Scientist: How does a small helical binder cover a surface where greasy side chains lie among lysines, arginines and aspartates, without stranding those charges? The site belongs to a calponin-homology (CH) domain-containing protein from Protostomia.

The target sequence is: MNAFKQMDKSANPAGAKGAPKMTRSPSAIKQMLLEWTKAMTSEYENVEVTNFSSSWNNGMAFCALIHHFYPDSFDFSKLDPKQRRANFNLAFDKAEELADIAPLLDVEDMVKMKNPDWKCVFTYVQSFYRKLRDHERNKAAPAKLPPTAEQ

The starting binder is: SPSAAAREENEQFIELIKNTIEILKDDDDDEDDSPEDREYQERMAAKRQKAIAELREELEELKRRQ

Computed backbone of the complex, before any changes:
């Protein structure tokens, strides 16, 4: 089932209910990206994405997101949630190196904020979706190979 | 057909980008003018404007692929 179609159908159940809401909606797009991100990071313990602000404030969610698509690029099990600056540097550098995702967020800004600006975080994470969804589509066959973790 | 799935995905990206620009232009959830981190707020406002400009460029590129 395509998550986009499901989210579009139920994006605004509490809104004015005279007309079908089948087209675009900012709140539906925000929720779709949140659900996509949850799905992409679901196998990473201690990573729980529930918003585009505080869920990202220690860098672990960014690391998990890039690691999901590039699992051999670094060792996620070595990361420490308390080493926030290192986590942000790793994630932003890897996203730019491997996926050509330009950094929107500054590490020093992220380290100092418990509740970073959700619109900037949302926009940066959307770049992962646009760049990496296409990557996954173009390389779906390698992603279906028996995982090396089964060796 | 390789273009049918690609065209549908392209249309979804166009819609995604249009909605993201709307989110970035909307300052409605900024009810309090907190001065304690004005430099951060100014940097984030600038980043949102830069992001809007870059998304508009990407939007035009995606429209050319229709």
């Amino acid at each position: 089932m395509n998550a986009f179609k499901q989210m579009d159908k139920s994006a605004n159940p509490a809104g004015a209910k005279g007309a079908p809401k089948m087209t675009r909606s900012p709140s539906a797009i925000k929720q779709m990206l949140l659900e996509w991100t949850k799905a992409m990071t679901s196998e990473y313990e201690n990573v729980e994405v529930t918003n585009f602000s505080s869920s990202w404030n220690n860098g672990m969610a960014f690391c998990a997101l890039i690691h999901h698509f590039y699992p051999d690029s670094f060792d996620f099990s070595k990361l420490d949630p308390k080493q926030r600056r290192a986590n942000f540097n790793l994630a932003f550098d890897k996203a730019e190196e491997l996926a050509d995702i330009a950094p929107l967020l500054d590490v020093e800004d992220m380290v100092k904020m418990k509740n970073p600006d959700w619109k900037c975080v949302f926009t940066y994470v959307q770049s992962f979706y646009r760049k990496l969804r296409d990557h996954e589509r173009n390389k779906a066959a390698p992603a279906k190979l028996p995982p090396t973790a089964e060796q | 057909s390789p273009s049918a799935a690609a065209r549908e995905e392209n249309e979804q990206f166009i819609e995604l980008i249009k909605n993201t620009i709307e989110i970035l232009k909307d300052d409605d959830d900024d009810e309090d003018d907190s001065p304690e981190d004005r430099e951060y707020q100014e940097r984030m406002a600038a980043k949102r404007q830069k992001a809007i400009a870059e998304l508009r460029e990407e939007l035009e590129e995606l429209k050319r692929r229709q």

Colleague: All structures and binding effects here are computed, not measured. The binder has two helices joined by a loop, and residues numbered above 100 are always the target's.

Scientist: Each step starts from the current lead. What does p.Glu9Val do in the first helix?

Colleague: It is predicted to improve binding and is carried forward. Binder Glu9 sits near the target's Asp134, whereas valine only grazes Arg133 and Asp134. The gain probably comes from relieving repulsion between two acids.

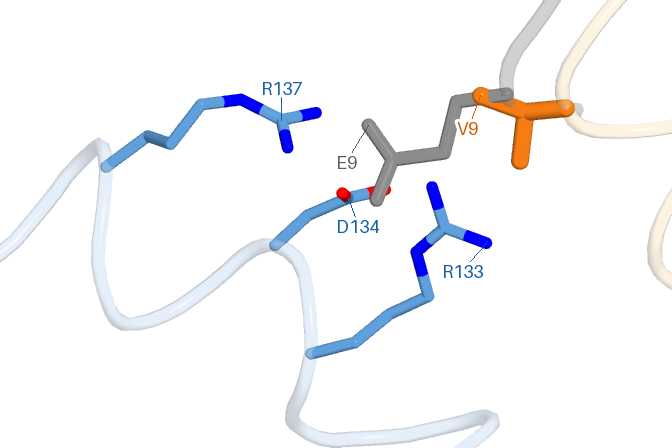
The p.Glu9Val change, with the old side chain gray, the new one orange, and target Arg133, Asp134 and Arg137 blue. In every panel, a dashed line is a polar contact in that particular model; only those that persist from model to model count as bonds in the text.

Scientist: What about p.Phe13Trp, p.Asn19Trp, p.Ile23Val and p.Arg48Asn together?

Colleague: That design is predicted to bind far worse, and has no reliable pose. In the current lead, Ile23 nestles against target Pro26, Trp118, Lys119 and Phe122, while binder Arg48 pairs with Asp117. Trimming both while adding bulky tryptophans may spoil the fit.

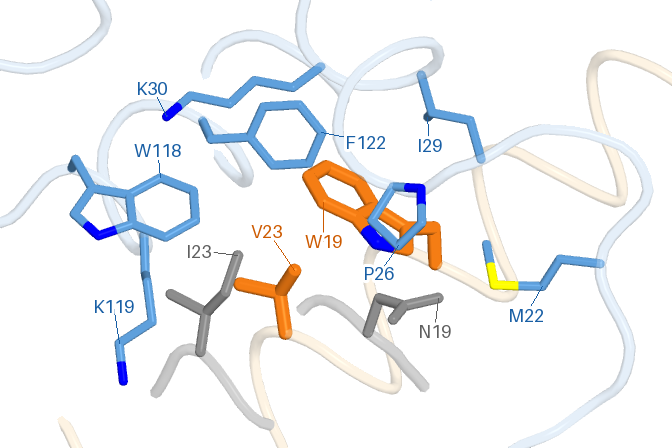
The p.Asn19Trp and p.Ile23Val changes, with target Pro26, Ile29, Trp118 and Phe122.

Scientist: And p.Leu16Ala, p.Asp37Gly, p.Arg48Val and p.Leu55Ile?

Colleague: They are predicted to impair binding greatly. Binder Leu16 spans target Ile29, Gln126, Tyr129 and Arg130, but alanine reaches only Ile29. The salt bridge to Asp117 also disappears and the binder shifts. Either loss could contribute.

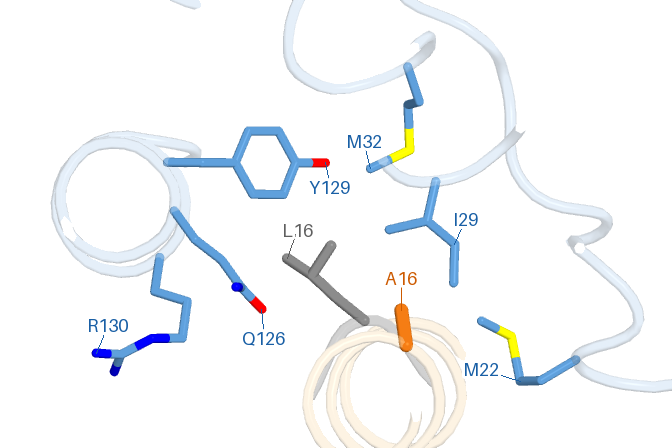
The p.Leu16Ala change, with target Ile29, Gln126, Tyr129 and Arg130.

Scientist: How does p.Phe13Tyr fare?

Colleague: It is predicted to bind worse. The binder's phenylalanine rests against Arg130 and Arg133, while tyrosine keeps only Arg133. The added hydroxyl may unseat the ring.

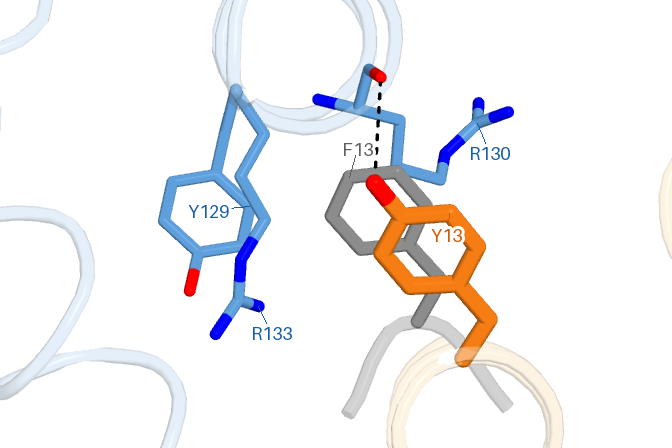
The p.Phe13Tyr change, with target Tyr129, Arg130 and Arg133.

Scientist: What follows from p.Phe13Pro, p.Glu15Lys, p.Ile23Leu and p.Met44Thr?

Colleague: Predicted binding is far worse, with no dependable placement. Proline may disrupt the first helix, binder Lys15 could repel target Arg24, and threonine may not reach Asp109 and Asp117 as binder Met44 does.

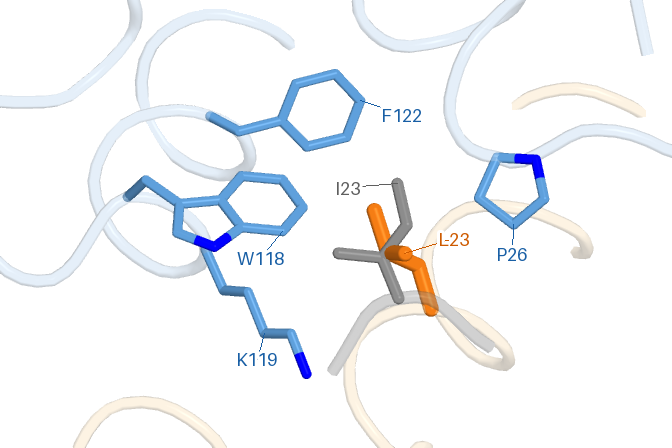
The p.Ile23Leu change, with target Pro26, Trp118, Lys119 and Phe122.

Scientist: And p.Asp26Glu, in the loop?

Colleague: It is predicted to bind about the same and is not kept. The hydrogen bond to Lys119 uses the backbone, so either side chain can serve. A new salt bridge from binder Asp28 to Lys119 brings no evident benefit.

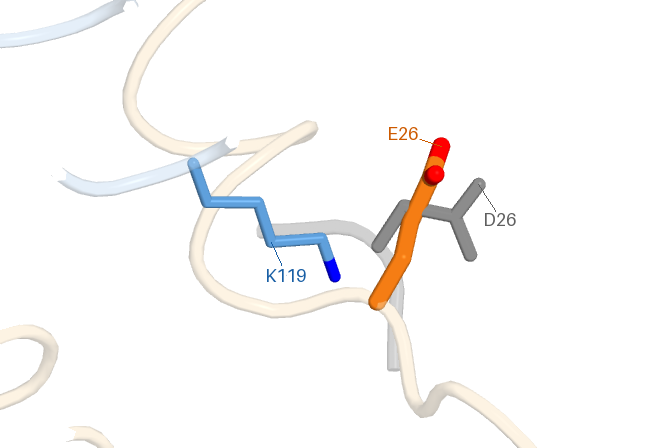
The p.Asp26Glu change, with target Lys119.

Scientist: What does p.Ala51Pro do in the second helix?

Colleague: It is predicted to impair binding severely, leaving the pose uncertain. The binder's alanine only brushes Leu104 and Thr123, so the likely damage is structural: proline lacks the backbone amide hydrogen that helps hold a helix together.

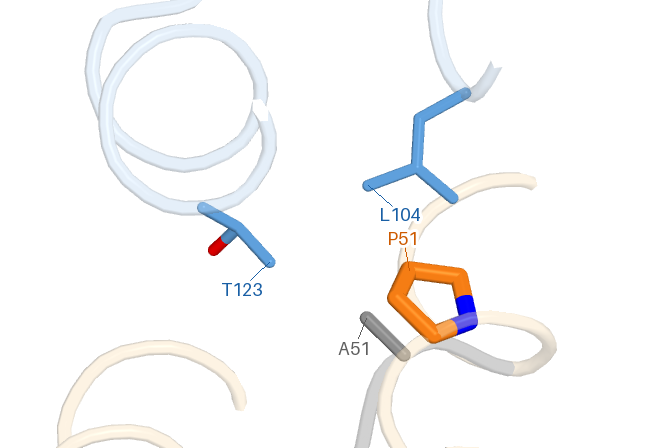
The p.Ala51Pro change, with target Leu104 and Thr123.

Scientist: How about p.Ser1Tyr, p.Phe13Lys, p.Leu16Asn and p.Glu58Ser?

Colleague: This variant is predicted to bind far worse. Binder Lys13 puts positive charge beside Arg133, binder Asn16 retains only target Ile29, and binder Ser58 gives up the salt bridge to Arg130. Both charge matching and nonpolar coverage appear to suffer.

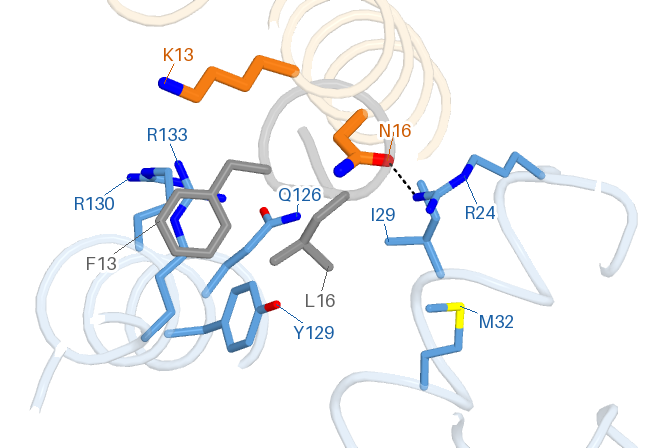
The p.Leu16Asn and p.Phe13Lys changes, with target Ile29, Arg130 and Arg133.

Scientist: And p.Asp32Phe, in the loop?

Colleague: Predicted binding is essentially unchanged, and the current lead stays. Neither side chain makes lasting contact with the target, which probably explains the indifference.

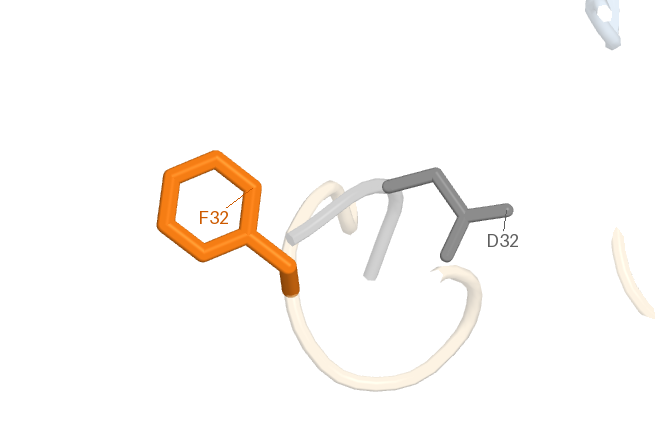
The p.Asp32Phe change, with the old binder laid onto the new pose and no target residue near enough to draw.

Scientist: What comes of p.Leu16Ile, p.Asp29Glu, p.Tyr40Asp and p.Gln41Lys?

Colleague: Together they are predicted to impair binding greatly. Binder Tyr40 lies against Asp109 and Met113 and hydrogen-bonds to the Asp117 backbone, and aspartate trades all that for a salt bridge to Lys112. Binder Glu29 lets go of Lys119, and binder Ile16 exchanges Tyr129 and Arg130 for target Met32. These effects cannot be separated here.

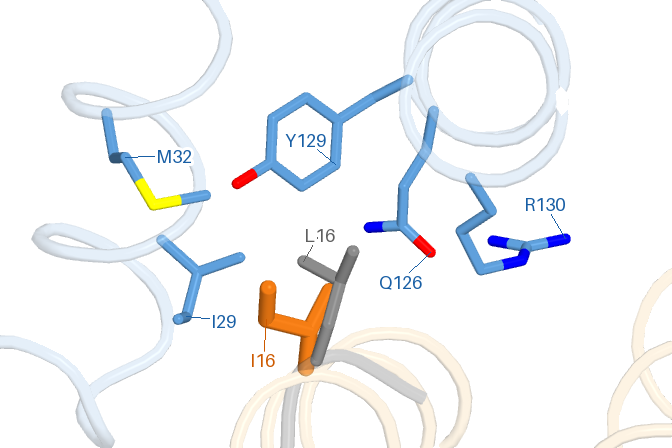
The p.Leu16Ile change, with target Ile29, Met32 and Gln126.

Scientist: And p.Glu11Asp, p.Gln12Ile, p.Leu16Tyr and p.Arg43Tyr?

Colleague: That set is predicted to bind far worse, and no convincing complex emerges. Tyrosine may be too large for binder position 16. The changes also remove binder Gln12, which hydrogen-bonds to Arg133, and binder Arg43, which pairs with Asp109.

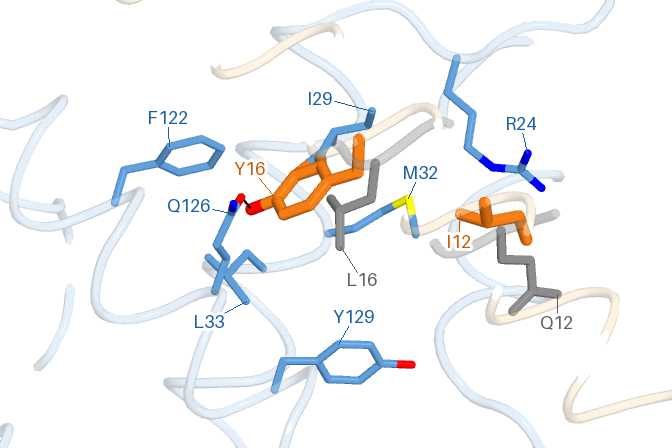
The p.Leu16Tyr and p.Gln12Ile changes, with target Ile29, Met32, Gln126 and Tyr129.

Scientist: What about p.Ser1Asn, p.Leu16Arg, p.Ile17Val and p.Ala51Leu?

Colleague: They are predicted to impair binding sharply. In the binder, Arg16 keeps only its contact with Tyr129, and Val17 falls short of Arg130. Binder Leu51 now fits against Leu104, Cys120 and Thr123, but apparently cannot offset the first helix's losses.

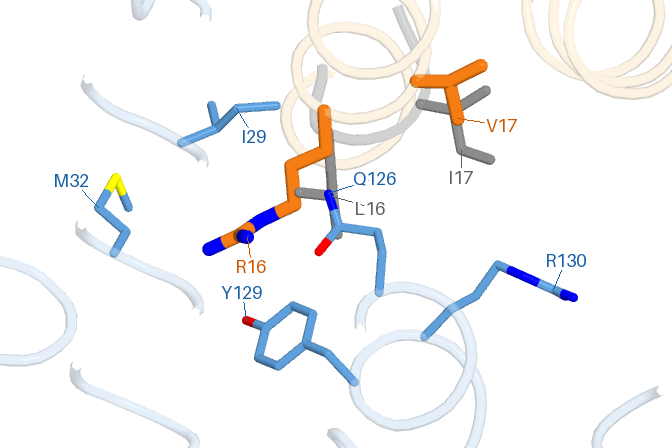
The p.Leu16Arg and p.Ile17Val changes, with target Ile29, Tyr129 and Arg130.

Scientist: How does p.Tyr40Ala fare in the second helix?

Colleague: It is predicted to bind worse. Alanine still touches Met113 but loses Asp109 and the hydrogen bond to Asp117. Binder Met44 also leaves Asp109, and binder Lys47 loses its bond to the Leu104 backbone, suggesting that tyrosine helps seat this helix.

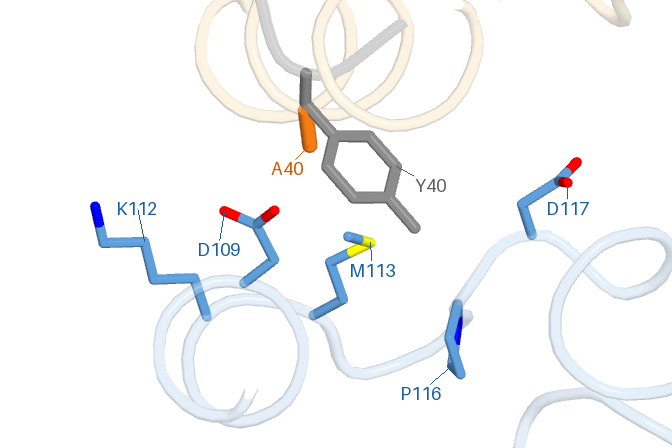
The p.Tyr40Ala change, with target Asp109, Met113 and Asp117.

Scientist: And p.Glu11Phe, p.Asn19Arg, p.Ile23Glu and p.Lys47Ser?

Colleague: Predicted binding is far worse, with no trustworthy pose. Glutamate at binder position 23 would bring charge against Trp118 and Phe122, where shedding water is probably costly. Serine also cannot reproduce the salt bridge from binder Lys47 to Asp106.

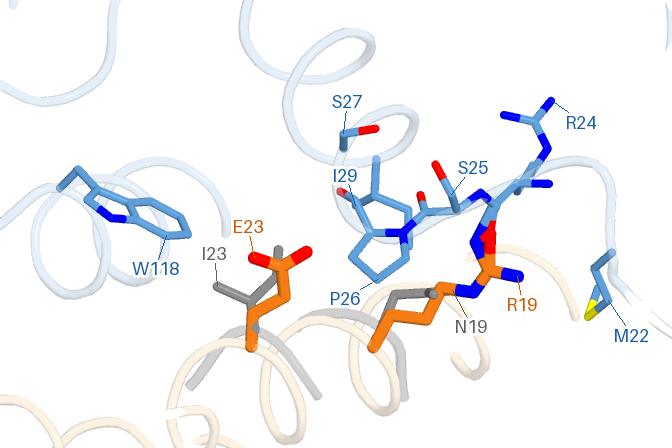
The p.Ile23Glu and p.Asn19Arg changes, with target Pro26, Ile29 and Trp118.

Scientist: What about p.Phe13Asp, p.Leu16Ile, p.Asn19Ala and p.Arg48Tyr?

Colleague: This design is predicted to bind better and becomes the current lead. Binder Asp13 keeps the Arg130 contact and forms a salt bridge with Arg133. Binder Tyr48 replaces the salt bridge to Asp117 with a hydrogen bond and lies along Asp117, Lys119 and Cys120. Binder Ile16 preserves leucine's partners this time, and binder Ala19 still meets target Pro26 and Ile29. The new charge pair and broader ring contact are plausible causes, though neither is isolated.

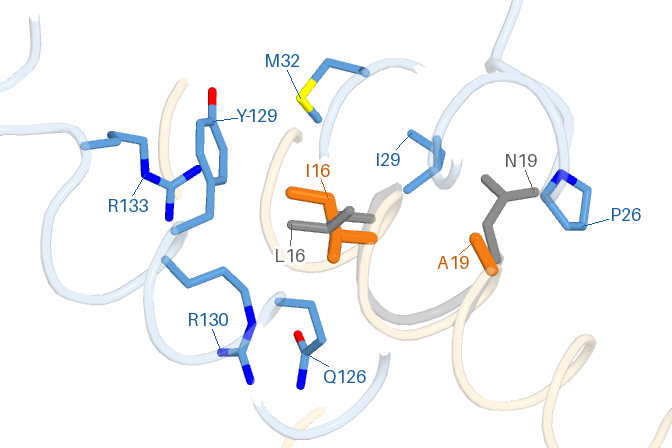
The p.Leu16Ile and p.Asn19Ala changes, with target Pro26, Ile29, Gln126, Tyr129 and Arg130.

Scientist: What does p.Gln12Phe do in the first helix?

Colleague: It is predicted to bind about equally and is not adopted. The ring meets target Arg24, Ile29, Met32 and Tyr129, but the hydrogen bond to Arg133 goes, and binder Glu15 no longer rests on target Arg24 and Ile29. Gains and losses seem to cancel.

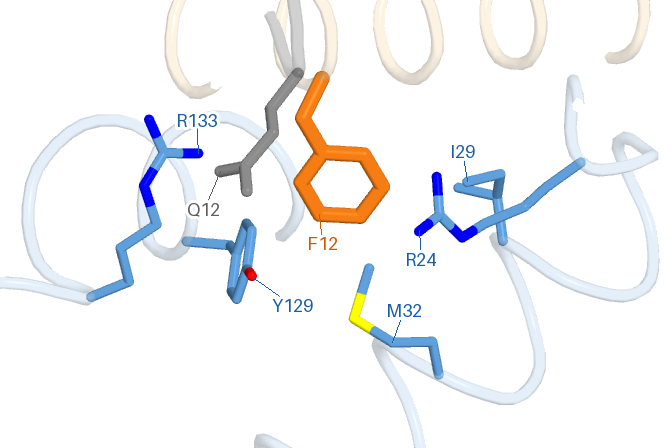
The p.Gln12Phe change, with target Arg24, Ile29, Met32, Tyr129 and Arg133.

Scientist: And p.Asp13Gly, p.Ile17Val, p.Ile23Leu and p.Arg43Met?

Colleague: They are predicted to impair binding. Glycine and methionine forfeit the salt bridges to Arg133 and Asp109, while valine and leucine retain most earlier contacts. Lost charge pairing, perhaps with glycine loosening the helix, is a reasonable inference.

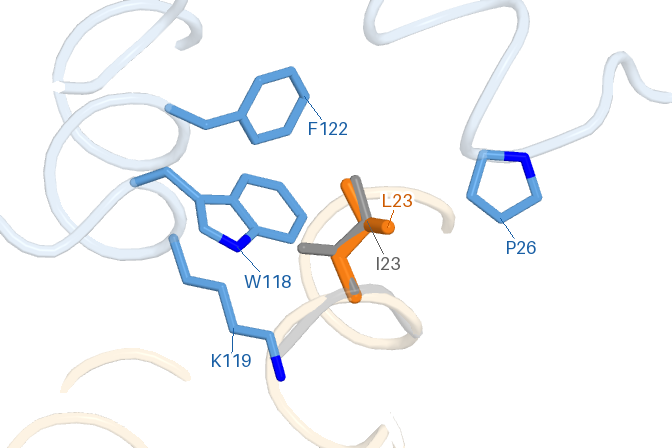
The p.Ile23Leu change, with target Pro26, Trp118, Lys119 and Phe122.

Scientist: How about p.Ala19Leu, p.Tyr40Phe, p.Tyr48Asp and p.Leu55Glu?

Colleague: That combination is predicted to bind far worse, and its placement is unresolved. Binder Asp48 would face Asp117 with like charge, and binder Phe40 lacks a hydroxyl to offer that residue's backbone. Both may matter.

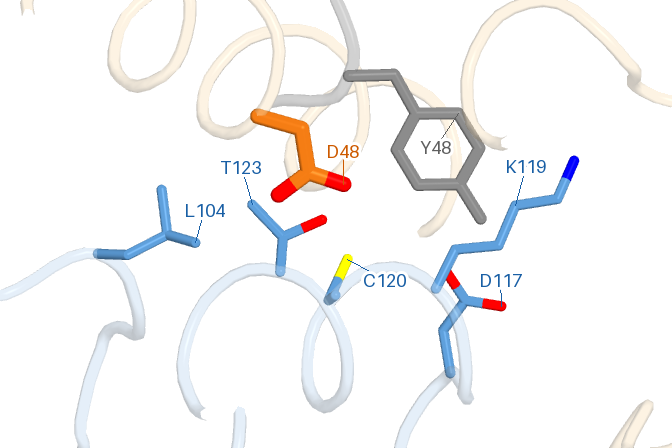
The p.Tyr48Asp change, with target Asp117, Lys119 and Cys120.

Scientist: What does p.Leu24Asn do in the first helix?

Colleague: It is predicted to impair binding greatly. Asparagine gains a hydrogen bond to Thr123 but abandons leucine's contact with Lys119. Binder Ile23 and Tyr40 also lose their hydrogen bonds to Lys119 and Asp117, respectively. Leucine may hold this region in place by leaning on the lysine's hydrocarbon stem.

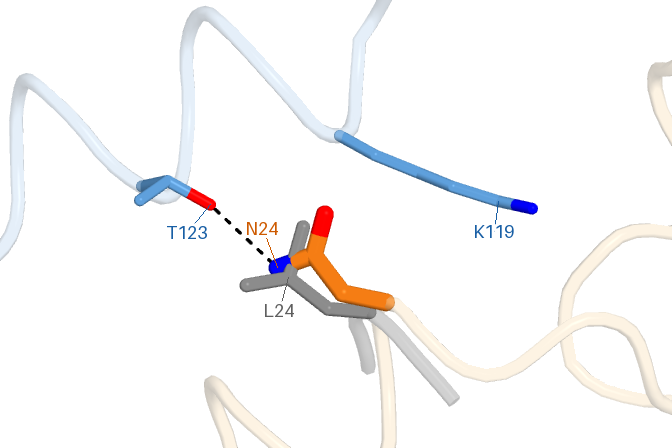
The p.Leu24Asn change, with target Lys119 and Thr123.

Scientist: Which design comes out best overall?

Colleague: The one carrying p.Glu9Val, p.Phe13Asp, p.Leu16Ile, p.Asn19Ala and p.Arg48Tyr. It is predicted to bind far better than the start, with a confidently modelled interface.

Its sequence is: SPSAAAREVNEQDIEIIKATIEILKDDDDDEDDSPEDREYQERMAAKYQKAIAELREELEELKRRQ

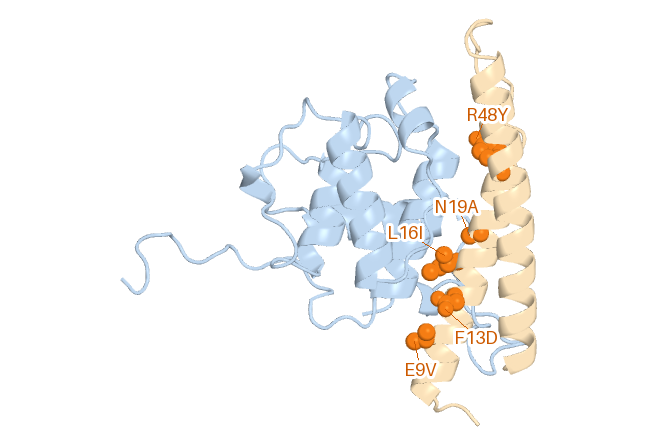
The whole final complex, with the target pale blue, the binder pale orange and side chains that differ from the start as orange spheres.

Scientist: So what does this target want from a binder?

Colleague: The predictions favor an aliphatic face on the binder's first helix: leucine or isoleucine at 16 against target Ile29 and Tyr129, isoleucine at 23 against Trp118 and Phe122, and leucine at 24 against Lys119. On the second helix they favor tyrosines at 40 and 48, which combine ring contact with hydrogen bonds to Asp117.

Around these, they favor complementary charge: acids at binder positions 13 and 58 for Arg133 and Arg130, arginine at 43 for Asp109, and neutral valine at 9 beside Asp134. Single changes support the choices at 9, 24 and 40, while the rest rely on grouped changes and modelled contacts. The predictions argue against proline within the helices, like charges facing each other, and tiny or polar replacements on the aliphatic face, even when a new hydrogen bond results.